The target is a NUDIX hydrolase, with this sequence: MMKRVFSAGGVVYKFENGDLKILLISTKEGKAWALPKGLIEKGENSKETALREIKEETGIDGKIVDEIGETSYWFVMDGEKYFKTVKYFLVEYTGGEITPQWEINSAEWFSPDEAVEKITYKTDREILKKAIEKIYGQNIKS

Our starting nanobody, numbered sequentially along the chain like the target, is: DVQLVESGGGLVQPGGSLRLSCAASESTISAFVMAWYRQGPGEQRELVAVIIISGITSYADSVKGRFTISRDNAKNMVYLLMSNLRPEDTAVYYCNRGLQSPWGQGTQVTVSS

Predicted structure:
């Protein structure tokens, strides 16, 4: 029987002197750059998970400002097939300084172009492109 | 101070095409995210298209497949090629430097039979 795994994460952004910055994390050895995300725990909704995982992995506080989308993929671990779904939110930076967990090699703020270039996986890159569109669409109401 | 001047709007029939231009007079646009926005009658201004420094683009769902944003860094110009225009595309169109520039006068596009 296939097992289903649910995770949540986010594209965390800030404007620094008018310049958009996006938060990425890398693995211990720096071989992959990705969006922060993690497993949804019992009793949590996906928004709570996204904010908790961002805080745990990077030290950064934020607030959910929009929903971006989902990614899904299959993997095999210990002879079992899993179907993983990750729900991604747009997260506005509200505070904190980067303090990565020991399993996270680093966390850094990147310009949009740097983030698109650095991100390792095609599915994460598509989420990032949608996030960029939403970010630049949010500030036009006034 | 960045000043952006939009042009190329006009009256066009449904199904027609227009190319909007955005000229920057005092700065090099190649170093910035550039975007087109529009504001229809009685509506809020909305994002139409964005192009980041590397040239990667993204589009609002309402215009995907019909509009193309591009830039010419040698001429310091950004363009919006609009094809298969619909009455719903009627709006004042604005260019902006990633929300970092003052809004210009815009250029009116009217799609009417």
């Amino acid at each position: 029987m296939m097992k289903r795994v649910f995770s949540a994460g986010g594209v965390v952004y800030k404007f620094e002197n008018g310049d958009l910055k996006i938060l990425l994390i890398s693995t211990k050895e720096g071989k992959a750059w990705a969006l922060p995300k993690g497993l949804i725990e019992k009793g949590e909704n996906s928004k709570e998970t996204a904010l908790r995982e961002i805080k745990e992995e990077t030290g950064i506080d934020g607030k959910i400002v929009d929903e971006i989308g989902e990614t899904s993929y299959w993997f095999v671990m210990d002879g079992e097939k899993y179907f993983k779904t990750v729900k991604y939110f747009l997260v506005e930076y509200t505070g904190g300084e980067i303090t990565p967990q020991w399993e996270i090699n680093s966390a850094e703020w990147f310009s949009p172009d740097e983030a698109v270039e650095k991100i390792t996986y095609k599915t994460d890159r598509e989420i990032l492109k949608k996030a960029i569109e939403k970010i630049y669409g949010q500030n036009i109401k006034s | 101070d960045v000043q952006l001047v939009e042009s190329g709007g006009g009256l066009v029939q449904p199904g027609g095409s227009l190319r909007l231009s955005c000229a920057a007079s005092e700065s090099t646009i190649s170093a910035f995210v550039m975007a087109w926005y529009r504001q229809g009658p009685g509506e809020q201004r909305e994002l139409v298209a964005v192009i980041i420094i590397s040239g990667i683009t993204s589009y609002a769902d309402s215009v995907k497949g019909r509009f193309t944003i591009s830039r010419d860094n040698a001429k310091n110009m950004v363009y919006l090629l609009m094809s298969n225009l619909r009455p719903e595309d009627t709006a004042v169109y604005y260019c902006n430097r990633g929300l970092q520039s003052p809004w210009g006068q815009g250029t009116q596009v009217t799609v009417s039979s």

None of these binders has been made or tested, so every structure and binding effect is a prediction.

## Candidate 1: position 54

We begin in the binder's CDR2 loop, with histidine in place of Ser54, which hydrogen-bonds to the target's Asp113 through both backbone and side chain. The candidate ranks lower than the starting design, and the model cannot place it reliably. Serine's short hydroxyl probably meets the carboxylate at a distance a ring cannot match.

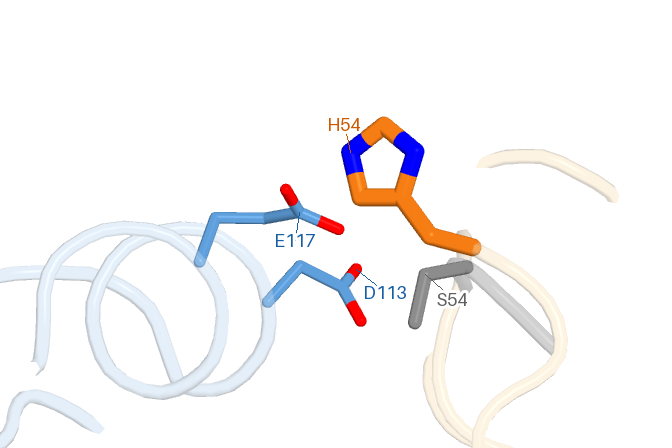
Histidine in place of Ser54 near Asp113 and Glu117, with the old side chain gray, the new one orange and target residues blue. Only one of the repeated predictions is pictured each time, with dashes for its possible hydrogen bonds; the description keeps to bonds found in a majority of the models.

## Candidate 2: position 33

In CDR1, we try tryptophan in place of Val33, which rests against the target's Tyr136. Predicted binding is weaker. No dependable binding mode emerges, perhaps because the indole is too bulky for this spot.

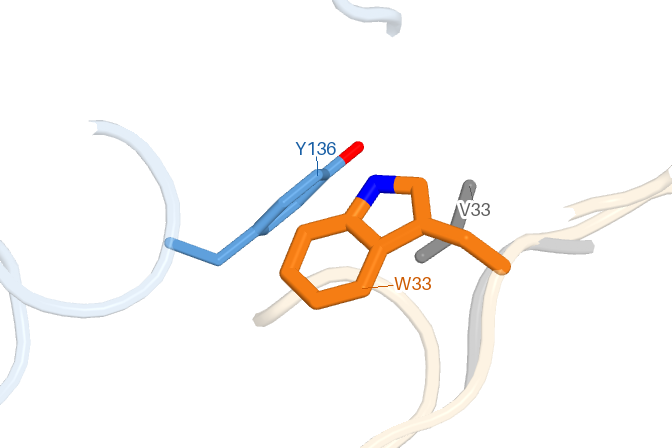
Tryptophan in place of Val33, with the target's Tyr136.

## Candidate 3: position 100

Now to CDR3, with leucine in place of Gln100. The glutamine touches the target's Gly18 and hydrogen-bonds to its backbone. The predicted effect is negative, and the complex becomes uncertain. An exposed loop backbone plausibly prefers a polar partner to a hydrocarbon.

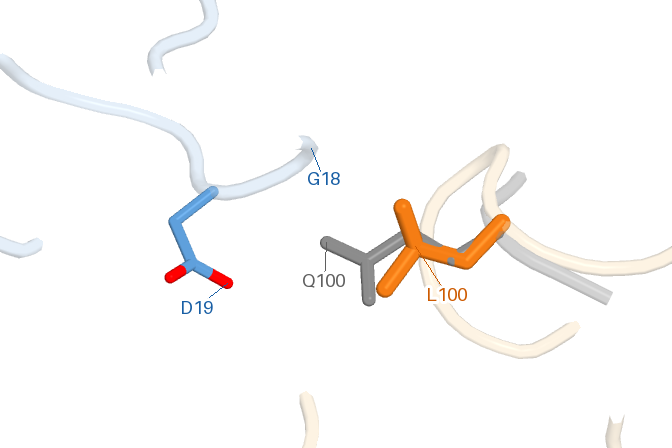
Leucine in place of Gln100, with the target's Gly18 and Asp19.

## Candidate 4: position 52

Back in CDR2, we put tyrosine in place of Ile52, which leans on the target's Asp113. This one is less likely to bind, by the model, and finds no settled position. A long, rigid ring may not fit against the target's helices.

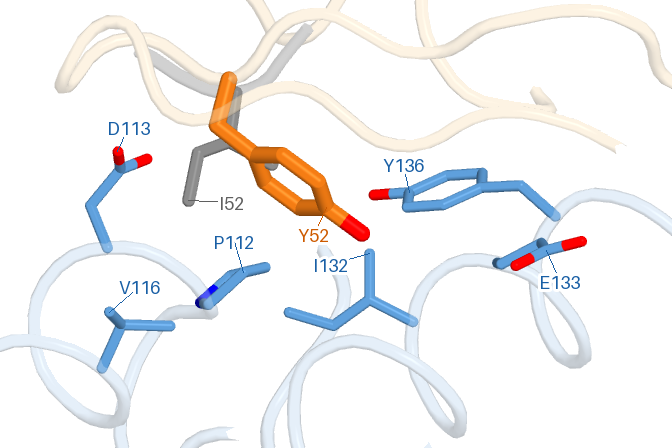
Tyrosine in place of Ile52, with target residues including Pro112, Asp113 and Ile132.

## Candidate 5: position 33

What about alanine in place of Val33, the binder's contact with the target's Tyr136? It is predicted to diminish binding, and the docking is again unreliable. With both larger and smaller residues losing, valine seems about the size this ring needs.

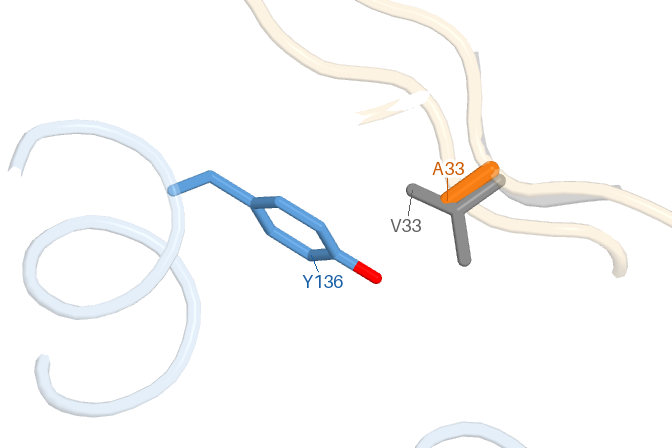
Alanine in place of Val33, with the target's Tyr136.

## Candidate 6: positions 54 and 98

Here we combine valine in place of Ser54 with proline in place of Gly98. The serine hydrogen-bonds to the target's Asp113, while the CDR3 glycine only grazes its Tyr136. The pair ranks lower, with no trustworthy structure. Losing the hydroxyl or stiffening the loop could each be responsible.

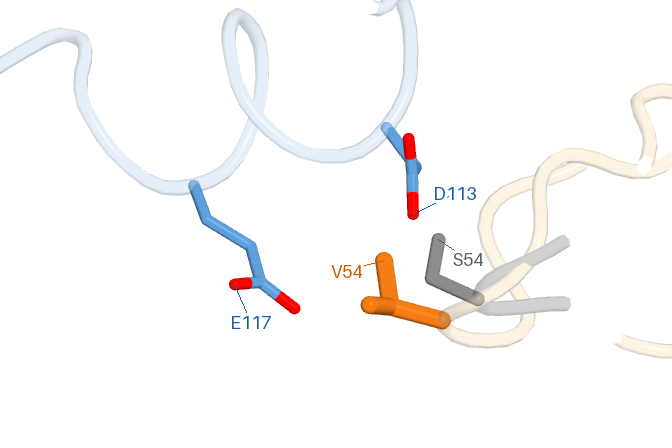
Valine in place of Ser54, with the target's Asp113 and Glu117.

## Candidate 7: position 52

Next comes leucine in place of Ile52, whose contact on the target is Asp113. Predicted binding is far stronger, and this replaces the starting design as the current lead.

Leucine keeps Asp113 and also reaches the target's Pro112 and Ile132, although the binder's Ile56 leaves Lys129. Leucine and isoleucine have the same atoms, but leucine branches one carbon farther out. That shape probably lets it settle into the hydrophobic patch between the two helices.

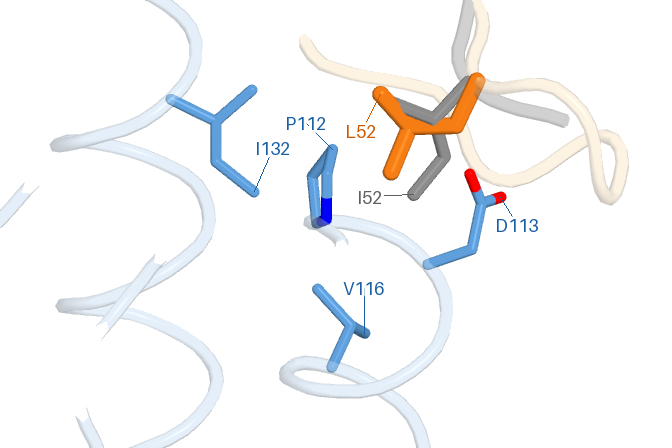
Leucine in place of Ile52, with the target's Pro112, Asp113, Val116 and Ile132.

## Candidate 8: positions 53 and 58

With Leu52 carried forward, we try histidine in place of Ile53 and glutamate in place of Ser58, both in CDR2. The isoleucine's backbone hydrogen-bonds to the target's Asp113, and the serine touches and hydrogen-bonds to its Glu133. The candidate ranks far lower, and its placement is uncertain. Repulsion between the two glutamates is plausible, but the histidine may contribute too.

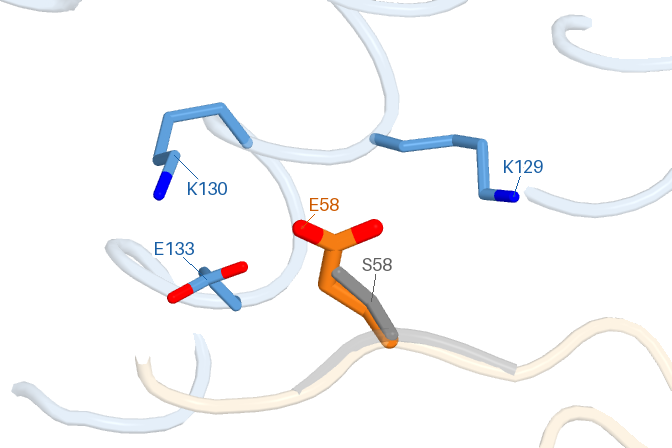
Glutamate in place of Ser58, with the target's Lys129, Lys130 and Glu133.

## Candidate 9: position 58

Take the opposite charge alone: arginine in place of Ser58, the partner of the target's Glu133. The predicted effect is strongly negative. The model offers no convincing complex, let alone a salt bridge. The target's Lys129 and Lys130 lie nearby, so this mixed surface may be awkward for either charge.

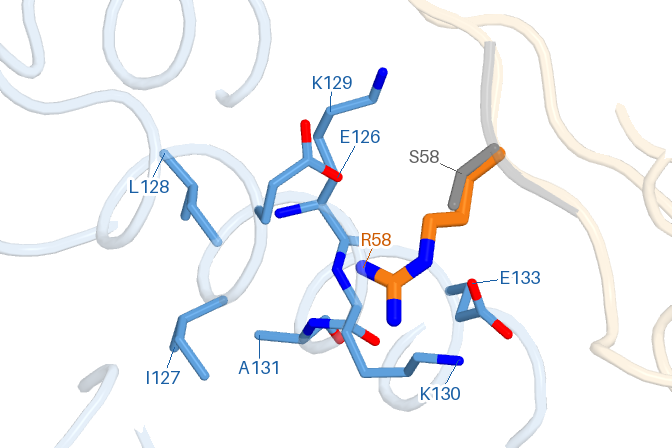
Arginine in place of Ser58, with target residues including Lys129, Lys130 and Glu133.

## Candidate 10: position 52

Now we put glycine in place of Leu52, which contacts the target's Pro112, Asp113 and Ile132. By the model, this is much less likely to bind. The nanobody docks differently, with Gly52 just brushing the target's Glu92, suggesting that leucine anchors the earlier arrangement.

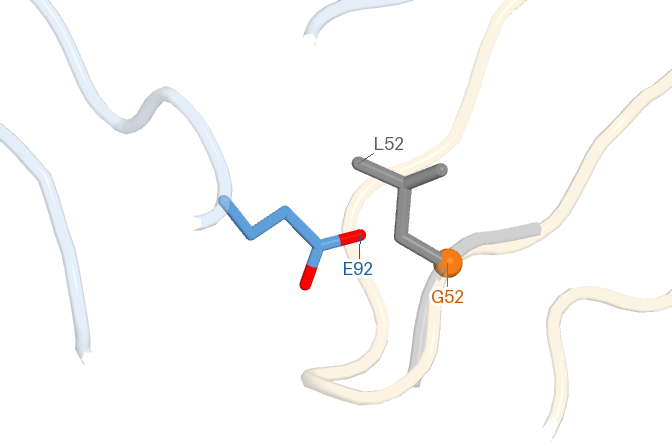
Glycine in place of Leu52 near the target's Glu92, with the old binder laid onto the new pose.

## Candidate 11: position 52

We also try asparagine in place of Leu52, facing the same target residues, Pro112, Asp113 and Ile132. Predicted binding is much weaker, and no clear orientation appears. Asparagine resembles leucine in outline but is polar, so the patch apparently needs hydrophobic character as well as shape.

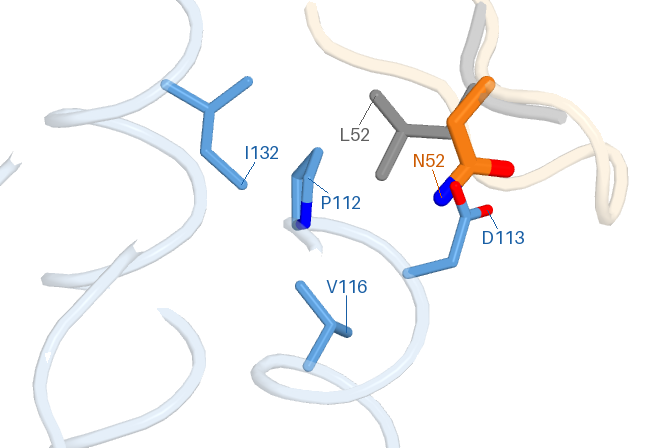
Asparagine in place of Leu52, with the target's Pro112, Asp113, Val116 and Ile132.

## Candidate 12: position 99

In CDR3, we put glycine in place of Leu99, which lies against the target's Tyr136 and Ile140. The mutation is predicted to boost binding, and the current lead now carries Leu52 and Gly99.

Gly99 makes a backbone-to-backbone hydrogen bond with the target's Lys141. The binder's Ser101 and Trp103 bond to the backbones of Ser142 and Lys141, respectively, and its Leu47 gains contact with Gly137. In exchange, the binder loses hydrogen bonds from Ser58 to Glu133 and from Gln100 to Gly18, along with Arg45's contact with Ile140. Removing the side chain probably lets the target's tail draw alongside CDR3.

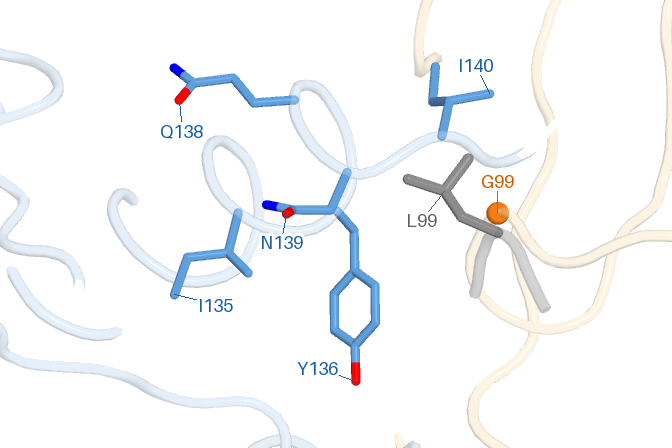
Glycine in place of Leu99, with target residues including Tyr136, Asn139 and Ile140.

## Candidate 13: positions 53 and 58

We pair histidine in place of Ile53 with tyrosine in place of Ser58. In the current lead, the isoleucine's backbone bonds to the target's Asp113, and the serine now bonds to the backbone of its Lys129. This candidate ranks lower.

Tyr58 lies against Lys129 and Ile132, and the binder's Arg97 gains a salt bridge to Asp19 and a hydrogen bond to Asn17's backbone. But His53 scarcely reaches Asp113, the binder's Leu52 and Ile56 lose Ile132 and Val116, and its Asp61 nears the like-charged Glu133. A loosened CDR2 may outweigh the gains.

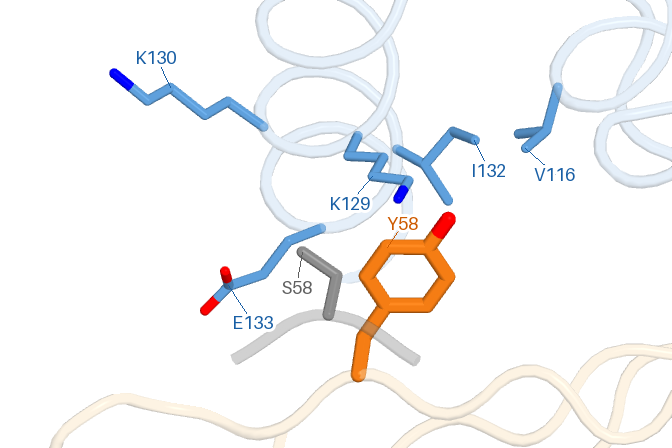
Tyrosine in place of Ser58, with target residues including Lys129, Ile132 and Glu133.

## Candidate 14: positions 53 and 58

This time it is lysine in place of Ile53 and phenylalanine in place of Ser58, the same residues that bond to the target's Asp113 and Lys129. The predicted effect is positive, and both mutations join the current lead.

Lys53 keeps the backbone bond to Asp113 and also rests against it, while Phe58 covers Lys129 and Ile132. The binder's Arg97 again engages Asn17 and Asp19. The costs are that its Asp61 approaches Glu133, its Leu47 leaves Glu133 and its Leu52 leaves Ile132. Since the previous pair makes similar ring contacts, keeping hold of Asp113 may be the difference, though neither mutation can be credited alone.

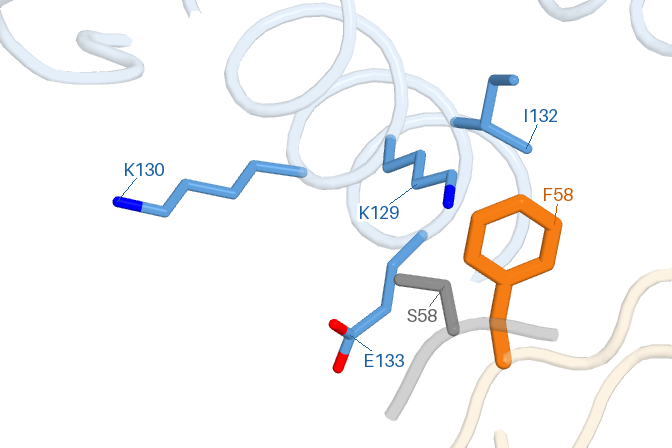
Phenylalanine in place of Ser58, with the target's Lys129, Lys130, Ile132 and Glu133.

## Candidate 15: position 99

We return to CDR3 with tyrosine in place of Gly99, whose backbone pairs with the target's Lys141. Predicted binding is weaker. The ring meets the target's Phe15 and Gly18, but the backbone bond is gone, and the binder's Lys53 trades Asp113 for a salt bridge with Asp19. Bulk here seems to shift the whole interface.

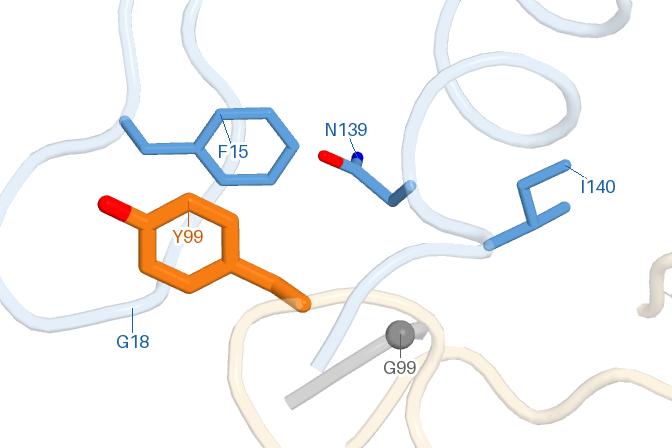
Tyrosine in place of Gly99, with the target's Phe15, Gly18, Asn139 and Ile140.

## Candidate 16: position 56

In CDR2, we try leucine in place of Ile56, which touches the target's Val116. The ranking is essentially unchanged, so the current lead keeps isoleucine. Leucine makes the same contact, suggesting that branching matters little here.

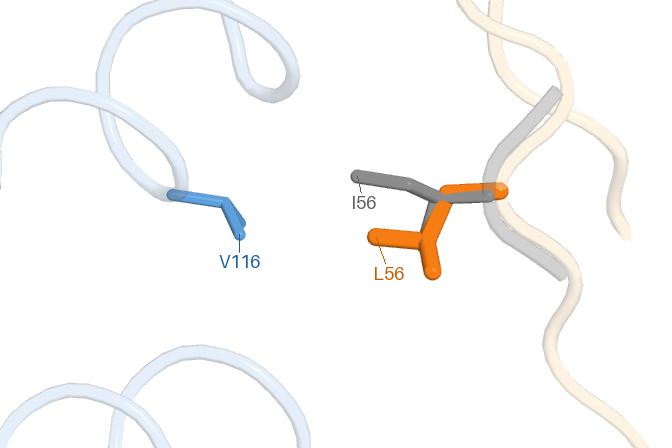
Leucine in place of Ile56, with the target's Val116.

## Candidate 17: positions 50 and 56

Staying in CDR2, we combine leucine in place of Val50 with glycine in place of Ile56. The old residues contact the target's Tyr136 and Val116, respectively. Together, the mutations are predicted to diminish binding. Leu50 still meets Tyr136, but Gly56 has no lasting contact, and the binder's Gln100 leaves Gly18. Uncovering Val116 is a likely cost, though the larger leucine could also matter.

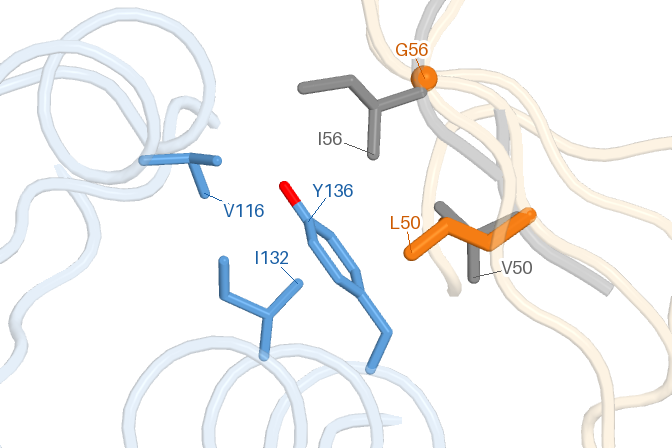
Leucine in place of Val50 and glycine in place of Ile56, with the target's Val116, Ile132 and Tyr136.

## Candidate 18: position 99

Consider arginine in place of Gly99, the backbone partner of the target's Lys141. It ranks far lower than the current lead. Arginine touches the target's Phe15, Tyr136 and Ile140, and hydrogen-bonds to Gln138 and the backbone of Ile135. Yet the Lys141 pairing disappears, the binder's Lys53 leaves Asp113, and its Arg97 loses the bond to Asn17. As with tyrosine, new local contacts apparently cannot repay the disruption.

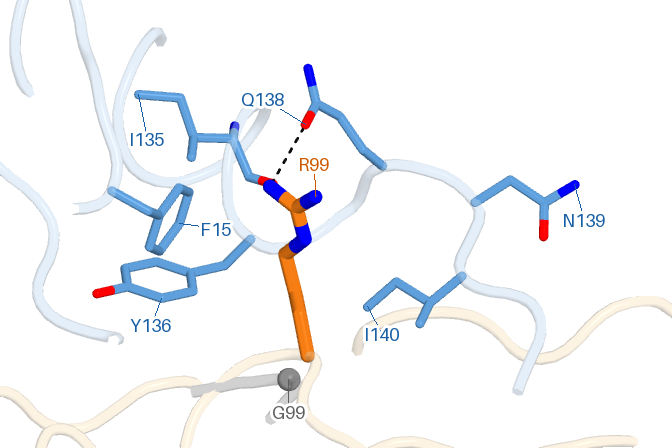
Arginine in place of Gly99, with target residues including Phe15, Ile135, Tyr136, Gln138 and Ile140.

## What the predictions favor

The best design overall is candidate 14, with Leu52, Lys53, Phe58 and Gly99. It ranks far higher than the start, and its interface is confidently modelled.

Its sequence is: DVQLVESGGGLVQPGGSLRLSCAASESTISAFVMAWYRQGPGEQRELVAVILKSGITFYADSVKGRFTISRDNAKNMVYLLMSNLRPEDTAVYYCNRGGQSPWGQGTQVTVSS

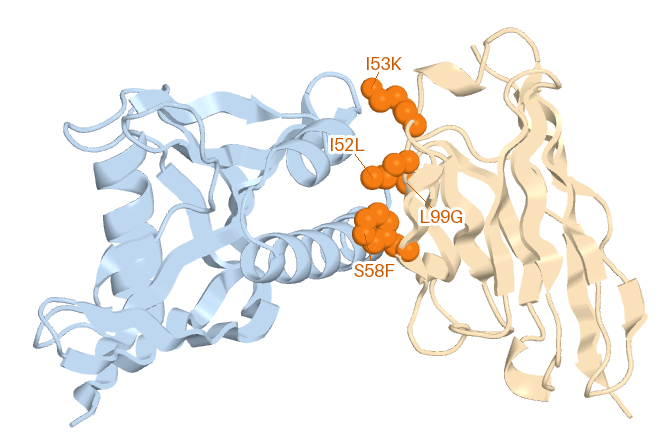
The final complex, with the target pale blue, the binder pale orange and side chains that differ from the start as orange spheres.

On the target's helices, the predictions favor fitted hydrophobic side chains from the binder: leucine at 52 against Pro112, isoleucine or leucine at 56 against Val116, and valine at 33 against Tyr136, supported by Leu47 and Val50. The target's Asp113 is best held by the binder's Ser54 and the backbone at 53. Lysine at 53 and phenylalanine at 58, over Lys129 and Ile132, are favored as a pair.

Along the target's tail, the predictions favor glycine at binder position 99, which lets the backbone pair with Lys141 while the binder's Tyr37 and Trp103 contact Ile140. At the neighboring target loop, the binder's Arg97 bridges to Asp19 and its polar Gln100 meets Gly18.

In the binder, they argue against bulk at 99, charge at 58, resizing 33, replacing Ser54, and a tiny, polar or aromatic residue at 52. Above all, they disfavor new contacts that come at the expense of the hold on the target's Asp113.